Side-chain changes in a minibinder against a dehydratase medium subunit

The target was the dehydratase medium subunit from Sporomusaceae: MQAGQTVTKPSITLCVHIHEGCEQKLREIQAGIEEEGVPCTVLPETEPDCIALACKGASLSQLGVGIGISSSGLCIHHHKLPANEPLFVLQGTGNGSEWRRFGYNAARLIKGIPFKNGDPSPAATGEPDLTRVVREIVLKILKETAQTMGR

The starting design was an 84-residue minibinder: GVSLEEFKRMFAREARRIRRRFRRELERVARSQGISYEEFLRTDDYLAGERIAVAEFVAEDYPDLSPEDRAEASRFLRRAHFPQ

Computed backbone of the complex, before any changes:
């Protein structure tokens, strides 16, 4: 893989292609991540495509989650997904609340808690871990099916 | 190992059984959330969980497939067993 470039601490990796306004985006994304108590690492990159950036970030992250940030948009990726199939993409510039939401949802993905839709602070806490429940159900059924198929 | 075409044939044969099991378990989850099964399948939580689980399964159980073929196998499983 990439020799000489590693992210050694467990963190969400933010891969950023510098562009006008990216500092404000980065501030809001980091605020969303920090709101959830998850560490992040910022790496500047030359790749202009936010999906490719997010895929790289996910592969470098010990937590398996990356965010790609460029003028083309904003993207959350997961290291288990195919490179061209990210979890979430925001095309274009977006706004501060959308940037903040990508930050906290990337963190919530790691924590195994439900995503938020960007509404004002929800009053409810203790929401069920639906993503993890779905992952467990799907994986169990597929693995059991494969076992019974023989080869 | 198993080729992509062989993978598709094997899972196509199991499609009805898998869909039945998935619906049974996932409808129970949707009901616990007070929403319809169809609405649950459209949530981000469901879609993220499904995509990650299918990709994990293919990578773990069929590691001899190329990365491109693993991506296609994942798409096949989602289309064959989780209709949109």
């Amino acid at each position: 893989m990439q020799a000489g470039q590693t992210v050694t601490k467990p963190s969400i990796t933010l891969c950023v292609h510098i562009h006008e306004g990216c500092e404000q985006k980065l501030r809001e994304i980091q605020a969303g991540i920090e709101e959830e108590g998850v560490p992040c690492t910022v790496l500047p990159e030359t790749e202009p495509d936010c999906i490719a950036l997010a895929c790289k970030g996910a592969s470098l992250s010990q937590l398996g989650v990356g965010i790609g940030i460029s003028s083309s948009g904003l993207c959350i990726h997961h290291h288990k997904l195919p490179a061209n199939e990210p979890l979430f993409v925001l095309q274009g510039t977006g706004n501060g609340s959308e940037w903040r939401r990508f930050g906290y949802n990337a963190a919530r993905l790691i924590k195994g808690i439900p995503f938020k839709n960007g509404d004002p602070s929800p009053a409810a806490t203790g929401e069920p871990d639906l993503t993890r429940v779905v992952r467990e159900i799907v994986l169990k059924i597929l693995k059991e099916t494969a076992q019974t198929m023989g080869r | 190992g198993v080729s992509l075409e062989e993978f598709k044939r094997m899972f196509a044969r199991e499609a009805r059984r898998i869909r039945r099991r998935f619906r049974r378990e996932l409808e129970r989850v949707a009901r616990s959330q007070g929403i319809s099964y169809e609405e649950f399948l459209r949530t981000d939580d469901y879609l993220a969980g499904e995509r990650i689980a299918v990709a994990e399964f293919v990578a773990e159980d069929y590691p001899d497939l190329s990365p491109e073929d693993r991506a296609e196998a994942s798409r096949f499983l989602r289309r064959a067993h989780f209709p949109q």

The site combined a target helix, running from L130 to M149, with neighbouring strands and loops around H78–F88 and F115. All structures and outcomes described here were predicted by a model, not measured in experiments. Below, "position" always refers to the binder, whereas names such as L130 denote target residues.

1. The first variant changed E to Y at position 25, D to F at 44 and E to D at 56. The first two had touched I137 and F88, respectively, and the third formed salt bridges with K80 and R135. Predicted binding was much weaker. No reliable pose emerged, though shortening the acidic side chain may have broken those bridges.

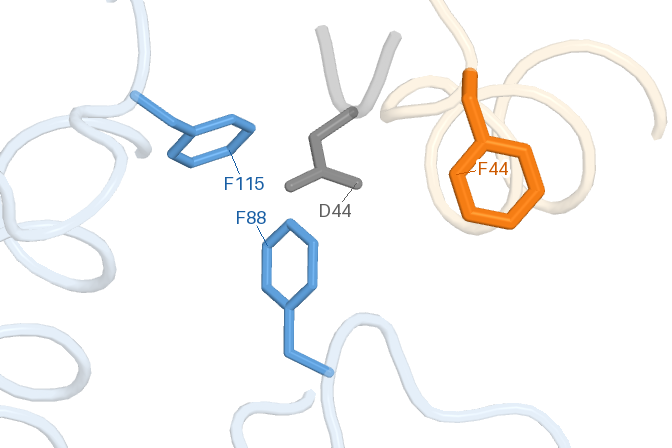
D to F at position 44, overlaid on the earlier pose near F88 and F115, with the old side chain gray, the new orange and the target blue. The close-ups each come from a single predicted structure, whose polar contacts are dashed; the text counts only contacts that most of the models share.

2. Next came Q to R at position 33, I to A at 52 and A to T at 55. Glutamine had touched L130, isoleucine H78, K80, L81 and R135, and alanine L81. The combination was predicted to be neutral. A new salt bridge from arginine to E127 perhaps offset the packing lost at 52 and 55.

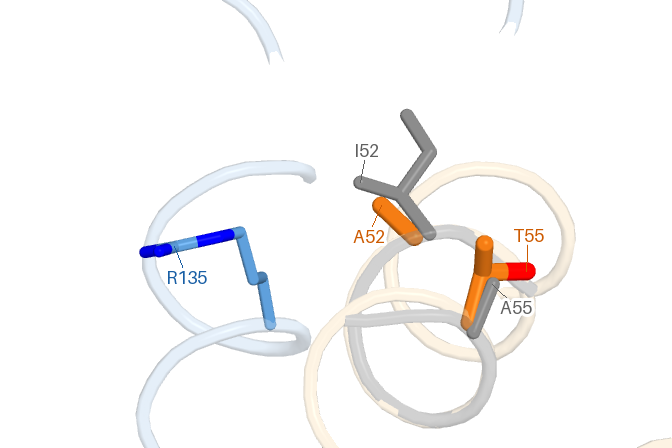
I to A at position 52 and A to T at 55, with R135.

3. F to Y at position 11, beside M149, accompanied D to E at 45, which hydrogen-bonded to T131 and the F115 backbone. Predicted binding was essentially unchanged. Both conservative replacements kept most of their partners.

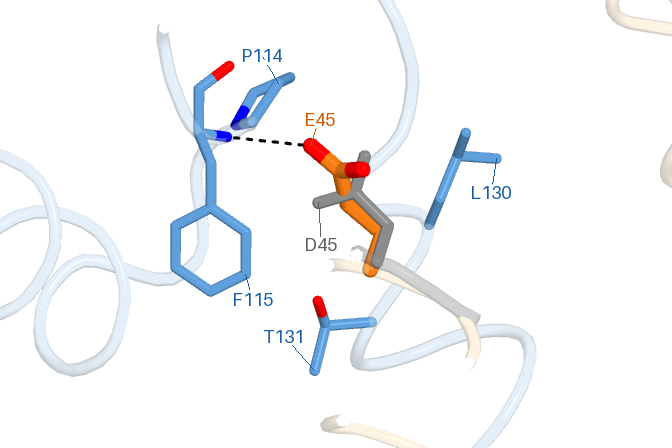
D to E at position 45, with P114, F115, L130 and T131.

4. This variant changed A to N at position 48, G to Y at 49 and R to L at 51. Alanine had rested on F115, glycine had grazed T131, V134 and R135, and arginine had hydrogen-bonded to the backbone of P86 and L87. It was expected to be a far weaker binder. Without a dependable pose, no single mutation could be blamed.

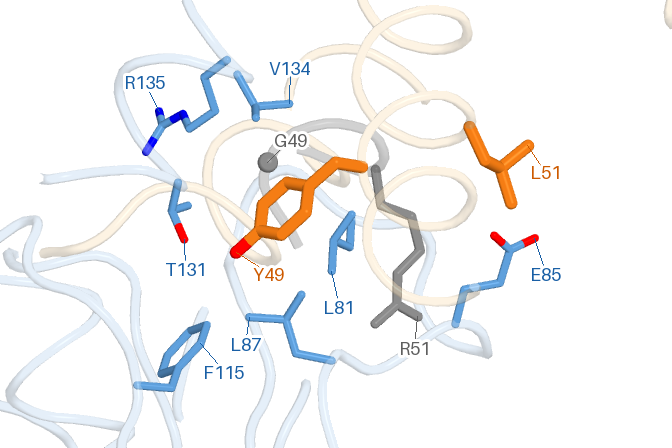
G to Y at position 49 and R to L at 51, overlaid on the earlier pose near L87, T131 and R135.

5. F to W at position 11 and F to L at 22 replaced one ring lying against M149 and another against V138, I141 and L142. Predicted binding stayed about level. Tryptophan added L142, T145 and A146, possibly compensating for leucine's loss of L142.

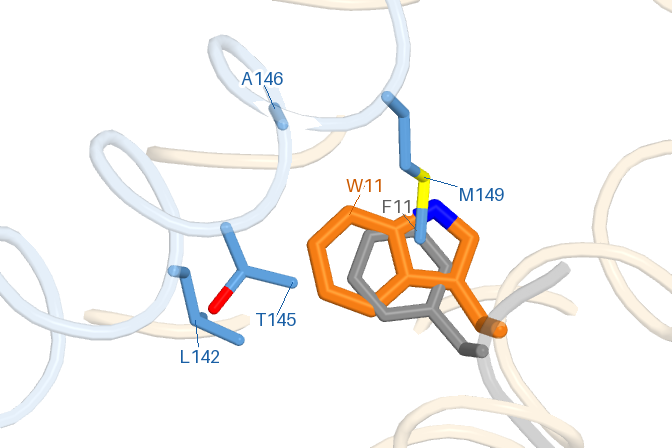
F to W at position 11, with L142, T145, A146 and M149.

6. D to V at position 45 and A to M at 48 altered two neighbours of F115. The pair was predicted to be neutral. Valine lost the aspartate's hydrogen bonds, but methionine reached L87 and T131, which may have balanced the loss.

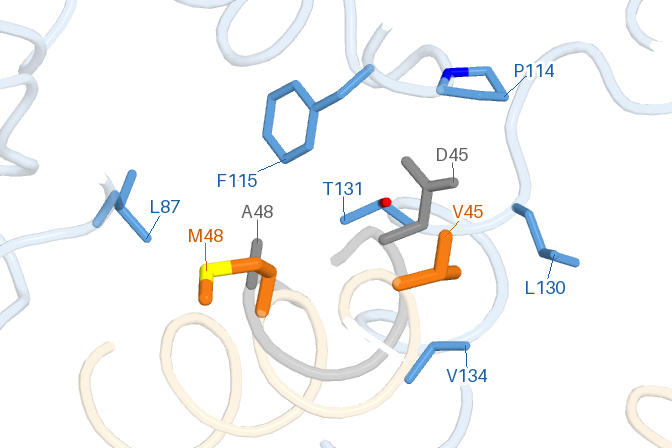
D to V at position 45 and A to M at 48, with L87, F115 and T131.

7. L to F at position 26, against I137, was paired with A to S at 71, against P82. Expected binding was about the same. Phenylalanine added V134 and serine hydrogen-bonded to E85, so extra contacts did not guarantee a gain.

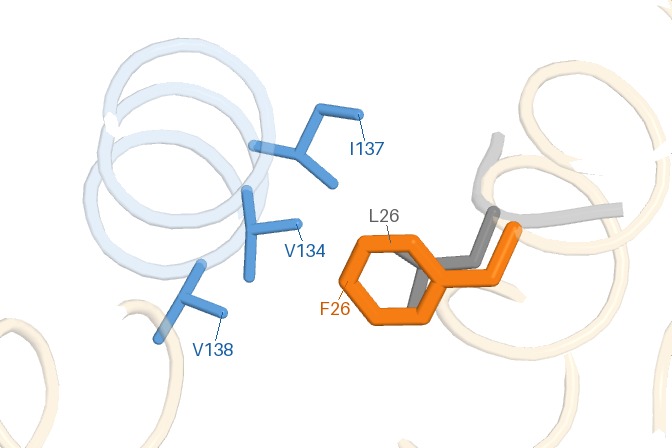
L to F at position 26, with V134, I137 and V138.

8. F to Y at position 11 and D to E at 45, beside M149 and F115 respectively, returned with G to W at 49, where glycine only skimmed the target helix. Predicted binding was much stronger, and all three mutations were carried forward. Tryptophan lay against L109, T131, V134 and R135. Because the other two mutations had been neutral in variant 3, the gain pointed to this large ring, which probably filled space that glycine left empty.

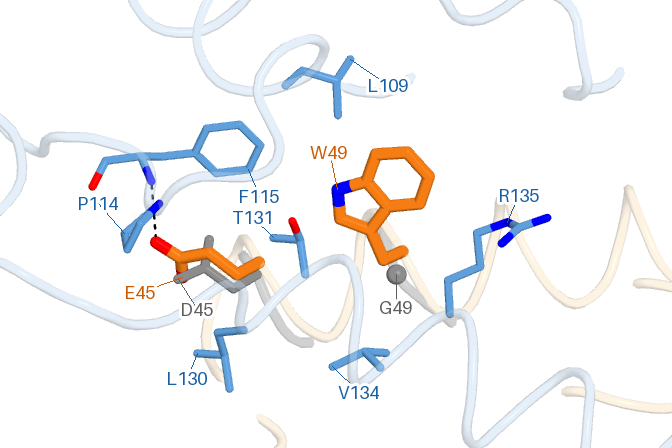
D to E at position 45 and G to W at 49, with L109, F115, T131 and R135.

9. The best design so far then received Y to F at position 11, beside M149, and W to G at 49, between L109 and the target helix. These reversions were predicted to be strongly deleterious. Phenylalanine retained M149, whereas glycine gave up nearly all the tryptophan's packing, supporting the importance of position 49.

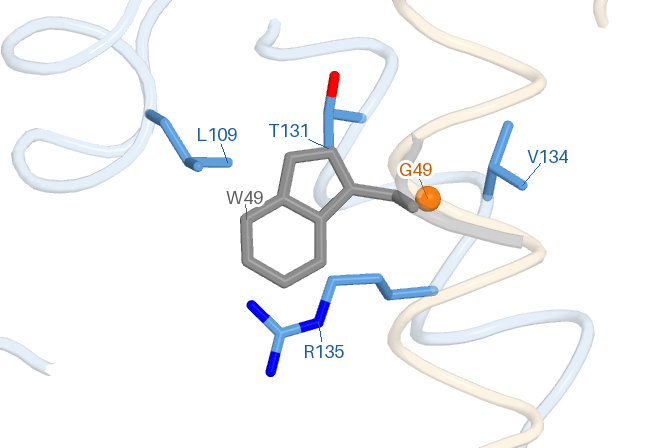
W to G at position 49, with L109, T131, V134 and R135.

10. F to Y at position 22, which touched I137, V138, I141 and L142, came with V to K at 29, which touched V133. A much weaker binder was expected. Its placement was uncertain, but both mutations plausibly put polar groups against a hydrophobic surface.

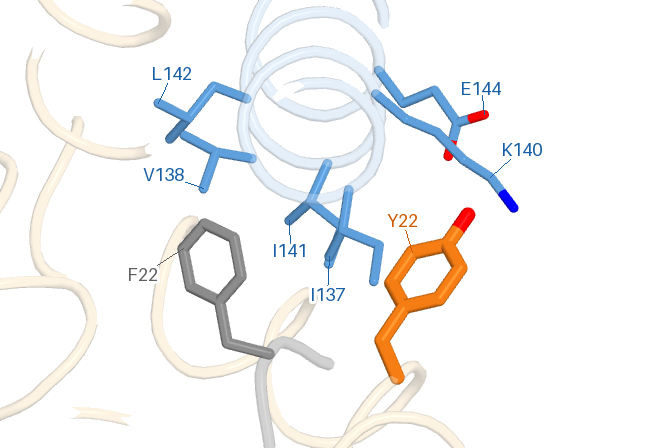
F to Y at position 22, overlaid on the earlier pose near I137, V138, I141 and L142.

11. F to Y at position 22 recurred with E to K at 14, beside T145 and M149, and E to R at 56, which touched K80 and L139 and paired with R135. Predicted binding was far weaker. Lysine kept its contacts, tyrosine lost L142, and arginine found no lasting partner. Repulsion from K80 and R135 was a likely contributor, although the tyrosine also remained suspect.

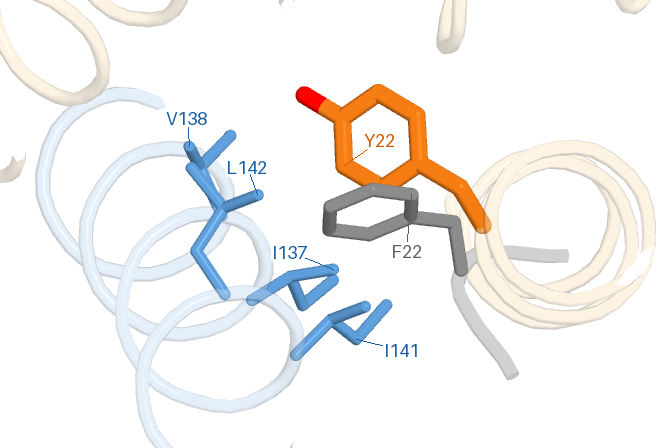
F to Y at position 22, with I137, V138, I141 and L142.

12. The next mutations were F to M at position 40, on L130, Y to V at 46, on V134, and A to I at 55, just reaching K80 and L81. Together they were predicted to be strongly deleterious. All three kept those neighbours, and isoleucine packed more fully. Contacts elsewhere were both gained and lost, leaving no clear explanation.

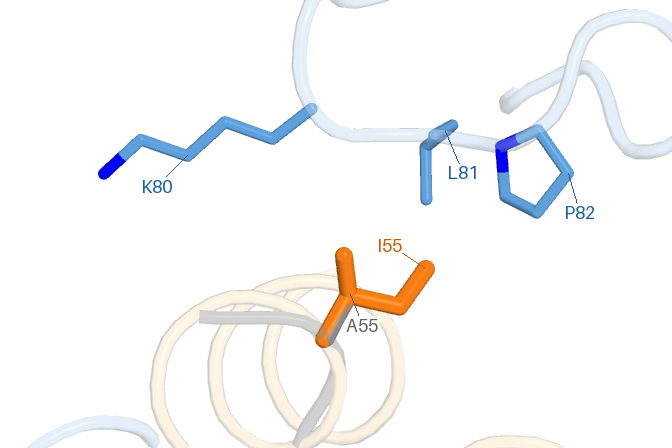
A to I at position 55, with K80, L81 and P82.

13. V to I at position 29, beside V133, joined R to H at 51 and R to V at 75. The first arginine had hydrogen-bonded to the backbone of E85 and P86, and the second formed a salt bridge with E85. This variant was expected to be a much weaker binder. Isoleucine added I137, but neither arginine's polar contacts survived, the likeliest cause.

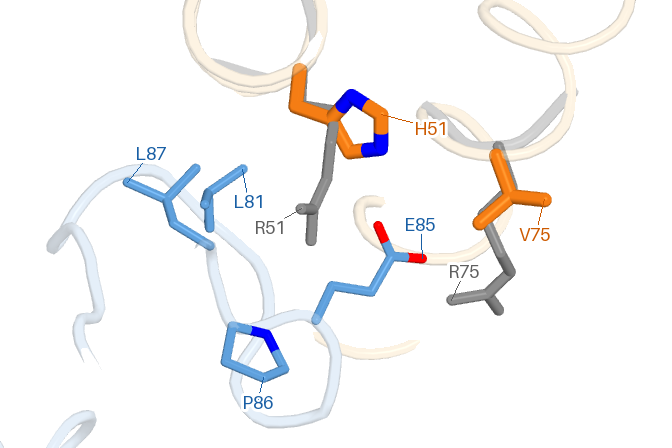
R to H at position 51 and R to V at 75, with L81, E85 and P86.

14. This variant changed E to Y at position 45, I to Y at 52 and F to T at 57. Glutamate had touched P114, F115 and T131, isoleucine H78, K80, L81 and L87, and phenylalanine L142, K143 and A146. Predicted binding weakened sharply. No trustworthy pose was obtained, so crowding by the tyrosines and lost packing at 57 remained conjectures.

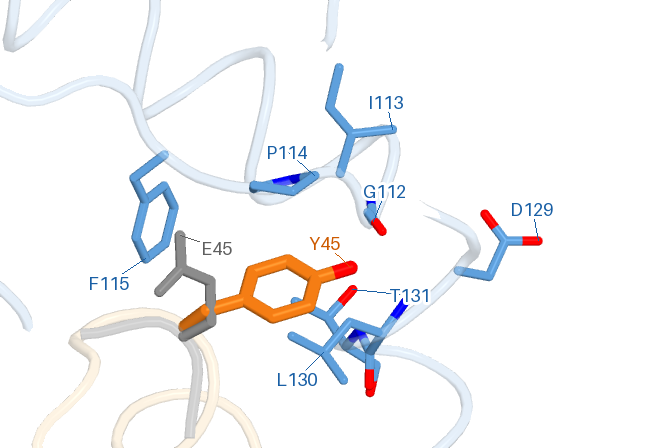
E to Y at position 45, overlaid on the earlier pose near P114, F115 and T131.

15. E to R at position 27, which had no persistent target contact, accompanied E to I at 50, which brushed V134 and V138. The pair was predicted to be beneficial, and both entered the best design so far. Arginine stayed off the target, while isoleucine settled against V134. A nonpolar side chain probably suited these valines better than a charge, though neither mutation was tested alone.

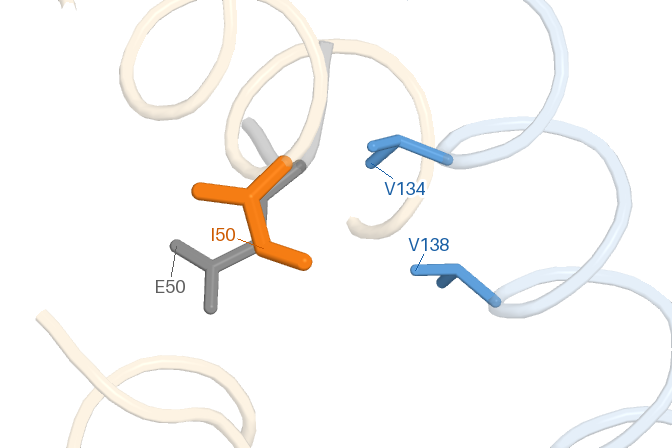
E to I at position 50, with V134 and V138.

16. D to G at position 61 and F to L at 82 replaced a salt-bridge partner of K143 and a ring against V138 and L142. Predicted binding was much weaker. Neither replacement held contact with the target, and glycine may also have loosened its helix.

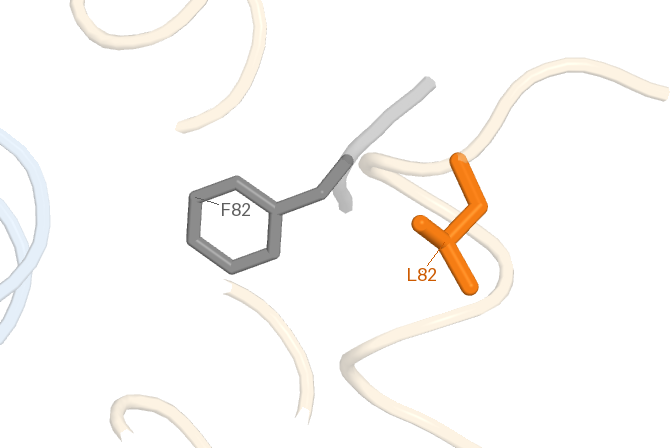
F to L at position 82, with the old binder overlaid on the new pose.

17. Y to F at position 11, E to V at 45 and I to A at 52 altered residues facing M149, the F115 loop and the patch around L81, respectively. The set was predicted to be strongly deleterious. Phenylalanine kept M149, valine retained only T131, and alanine lost contact. The latter two had been tolerated in variants 6 and 2, perhaps because they occurred separately and alongside compensating mutations.

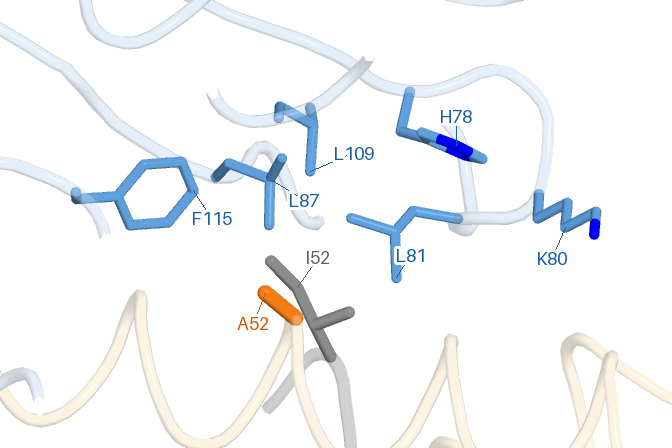
I to A at position 52, with H78, K80, L81 and L87.

18. Y to T at position 11, beside M149, was combined with F to W at 40, which touched L130, T131 and V134. A weaker binder was expected. Threonine no longer reached M149 and tryptophan lost T131, and either loss could have contributed.

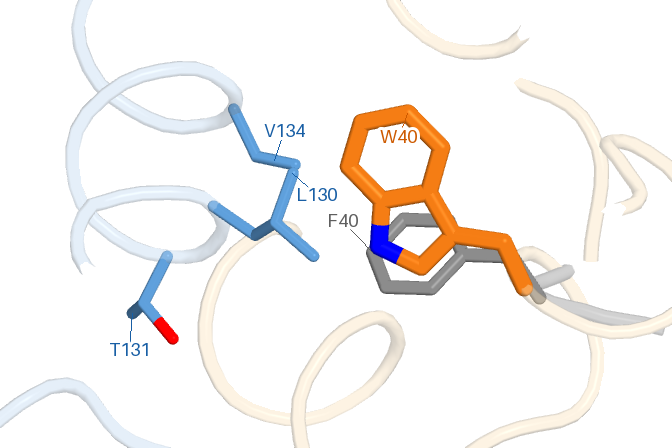
F to W at position 40, with L130, T131 and V134.

The overall best was variant 15, whose predicted binding was much stronger than that of the start. It carried F to Y at position 11, E to R at 27, D to E at 45, G to W at 49 and E to I at 50, and its interface was modelled with confidence.

Its sequence was: GVSLEEFKRMYAREARRIRRRFRRELRRVARSQGISYEEFLRTDEYLAWIRIAVAEFVAEDYPDLSPEDRAEASRFLRRAHFPQ

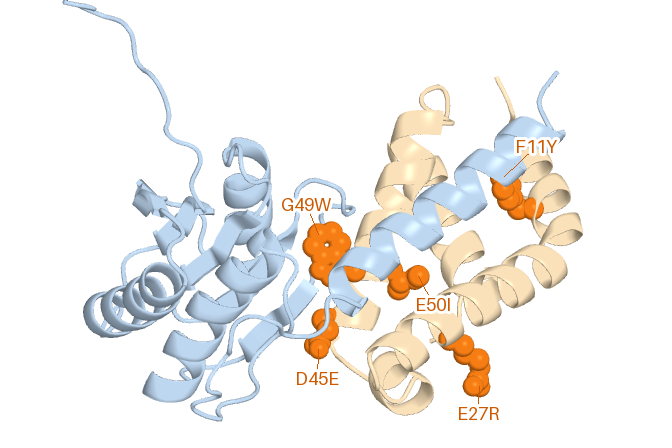
The final complex, with the target pale blue, the binder pale orange and the mutated side chains as orange spheres.

Against this target, the predictions most clearly favored tryptophan at position 49, packed between L109, T131 and R135. Other preferences rested on combined mutations and were less certain. Along the target helix they favored hydrophobic coverage: an aromatic residue at 11, phenylalanine at 22, 40, 57 and 82, and aliphatic residues at 29 and 50. On the adjoining strands and loops they favored an acidic residue at 45 and isoleucine at 52. Complementary charges completed the interface, with acids at 56 and 61 facing R135 and K143, and arginines at 51 and 75 near E85. The predictions argued against polar groups at 22 and 29, a positive charge at 56, and shortening several contacting side chains at once.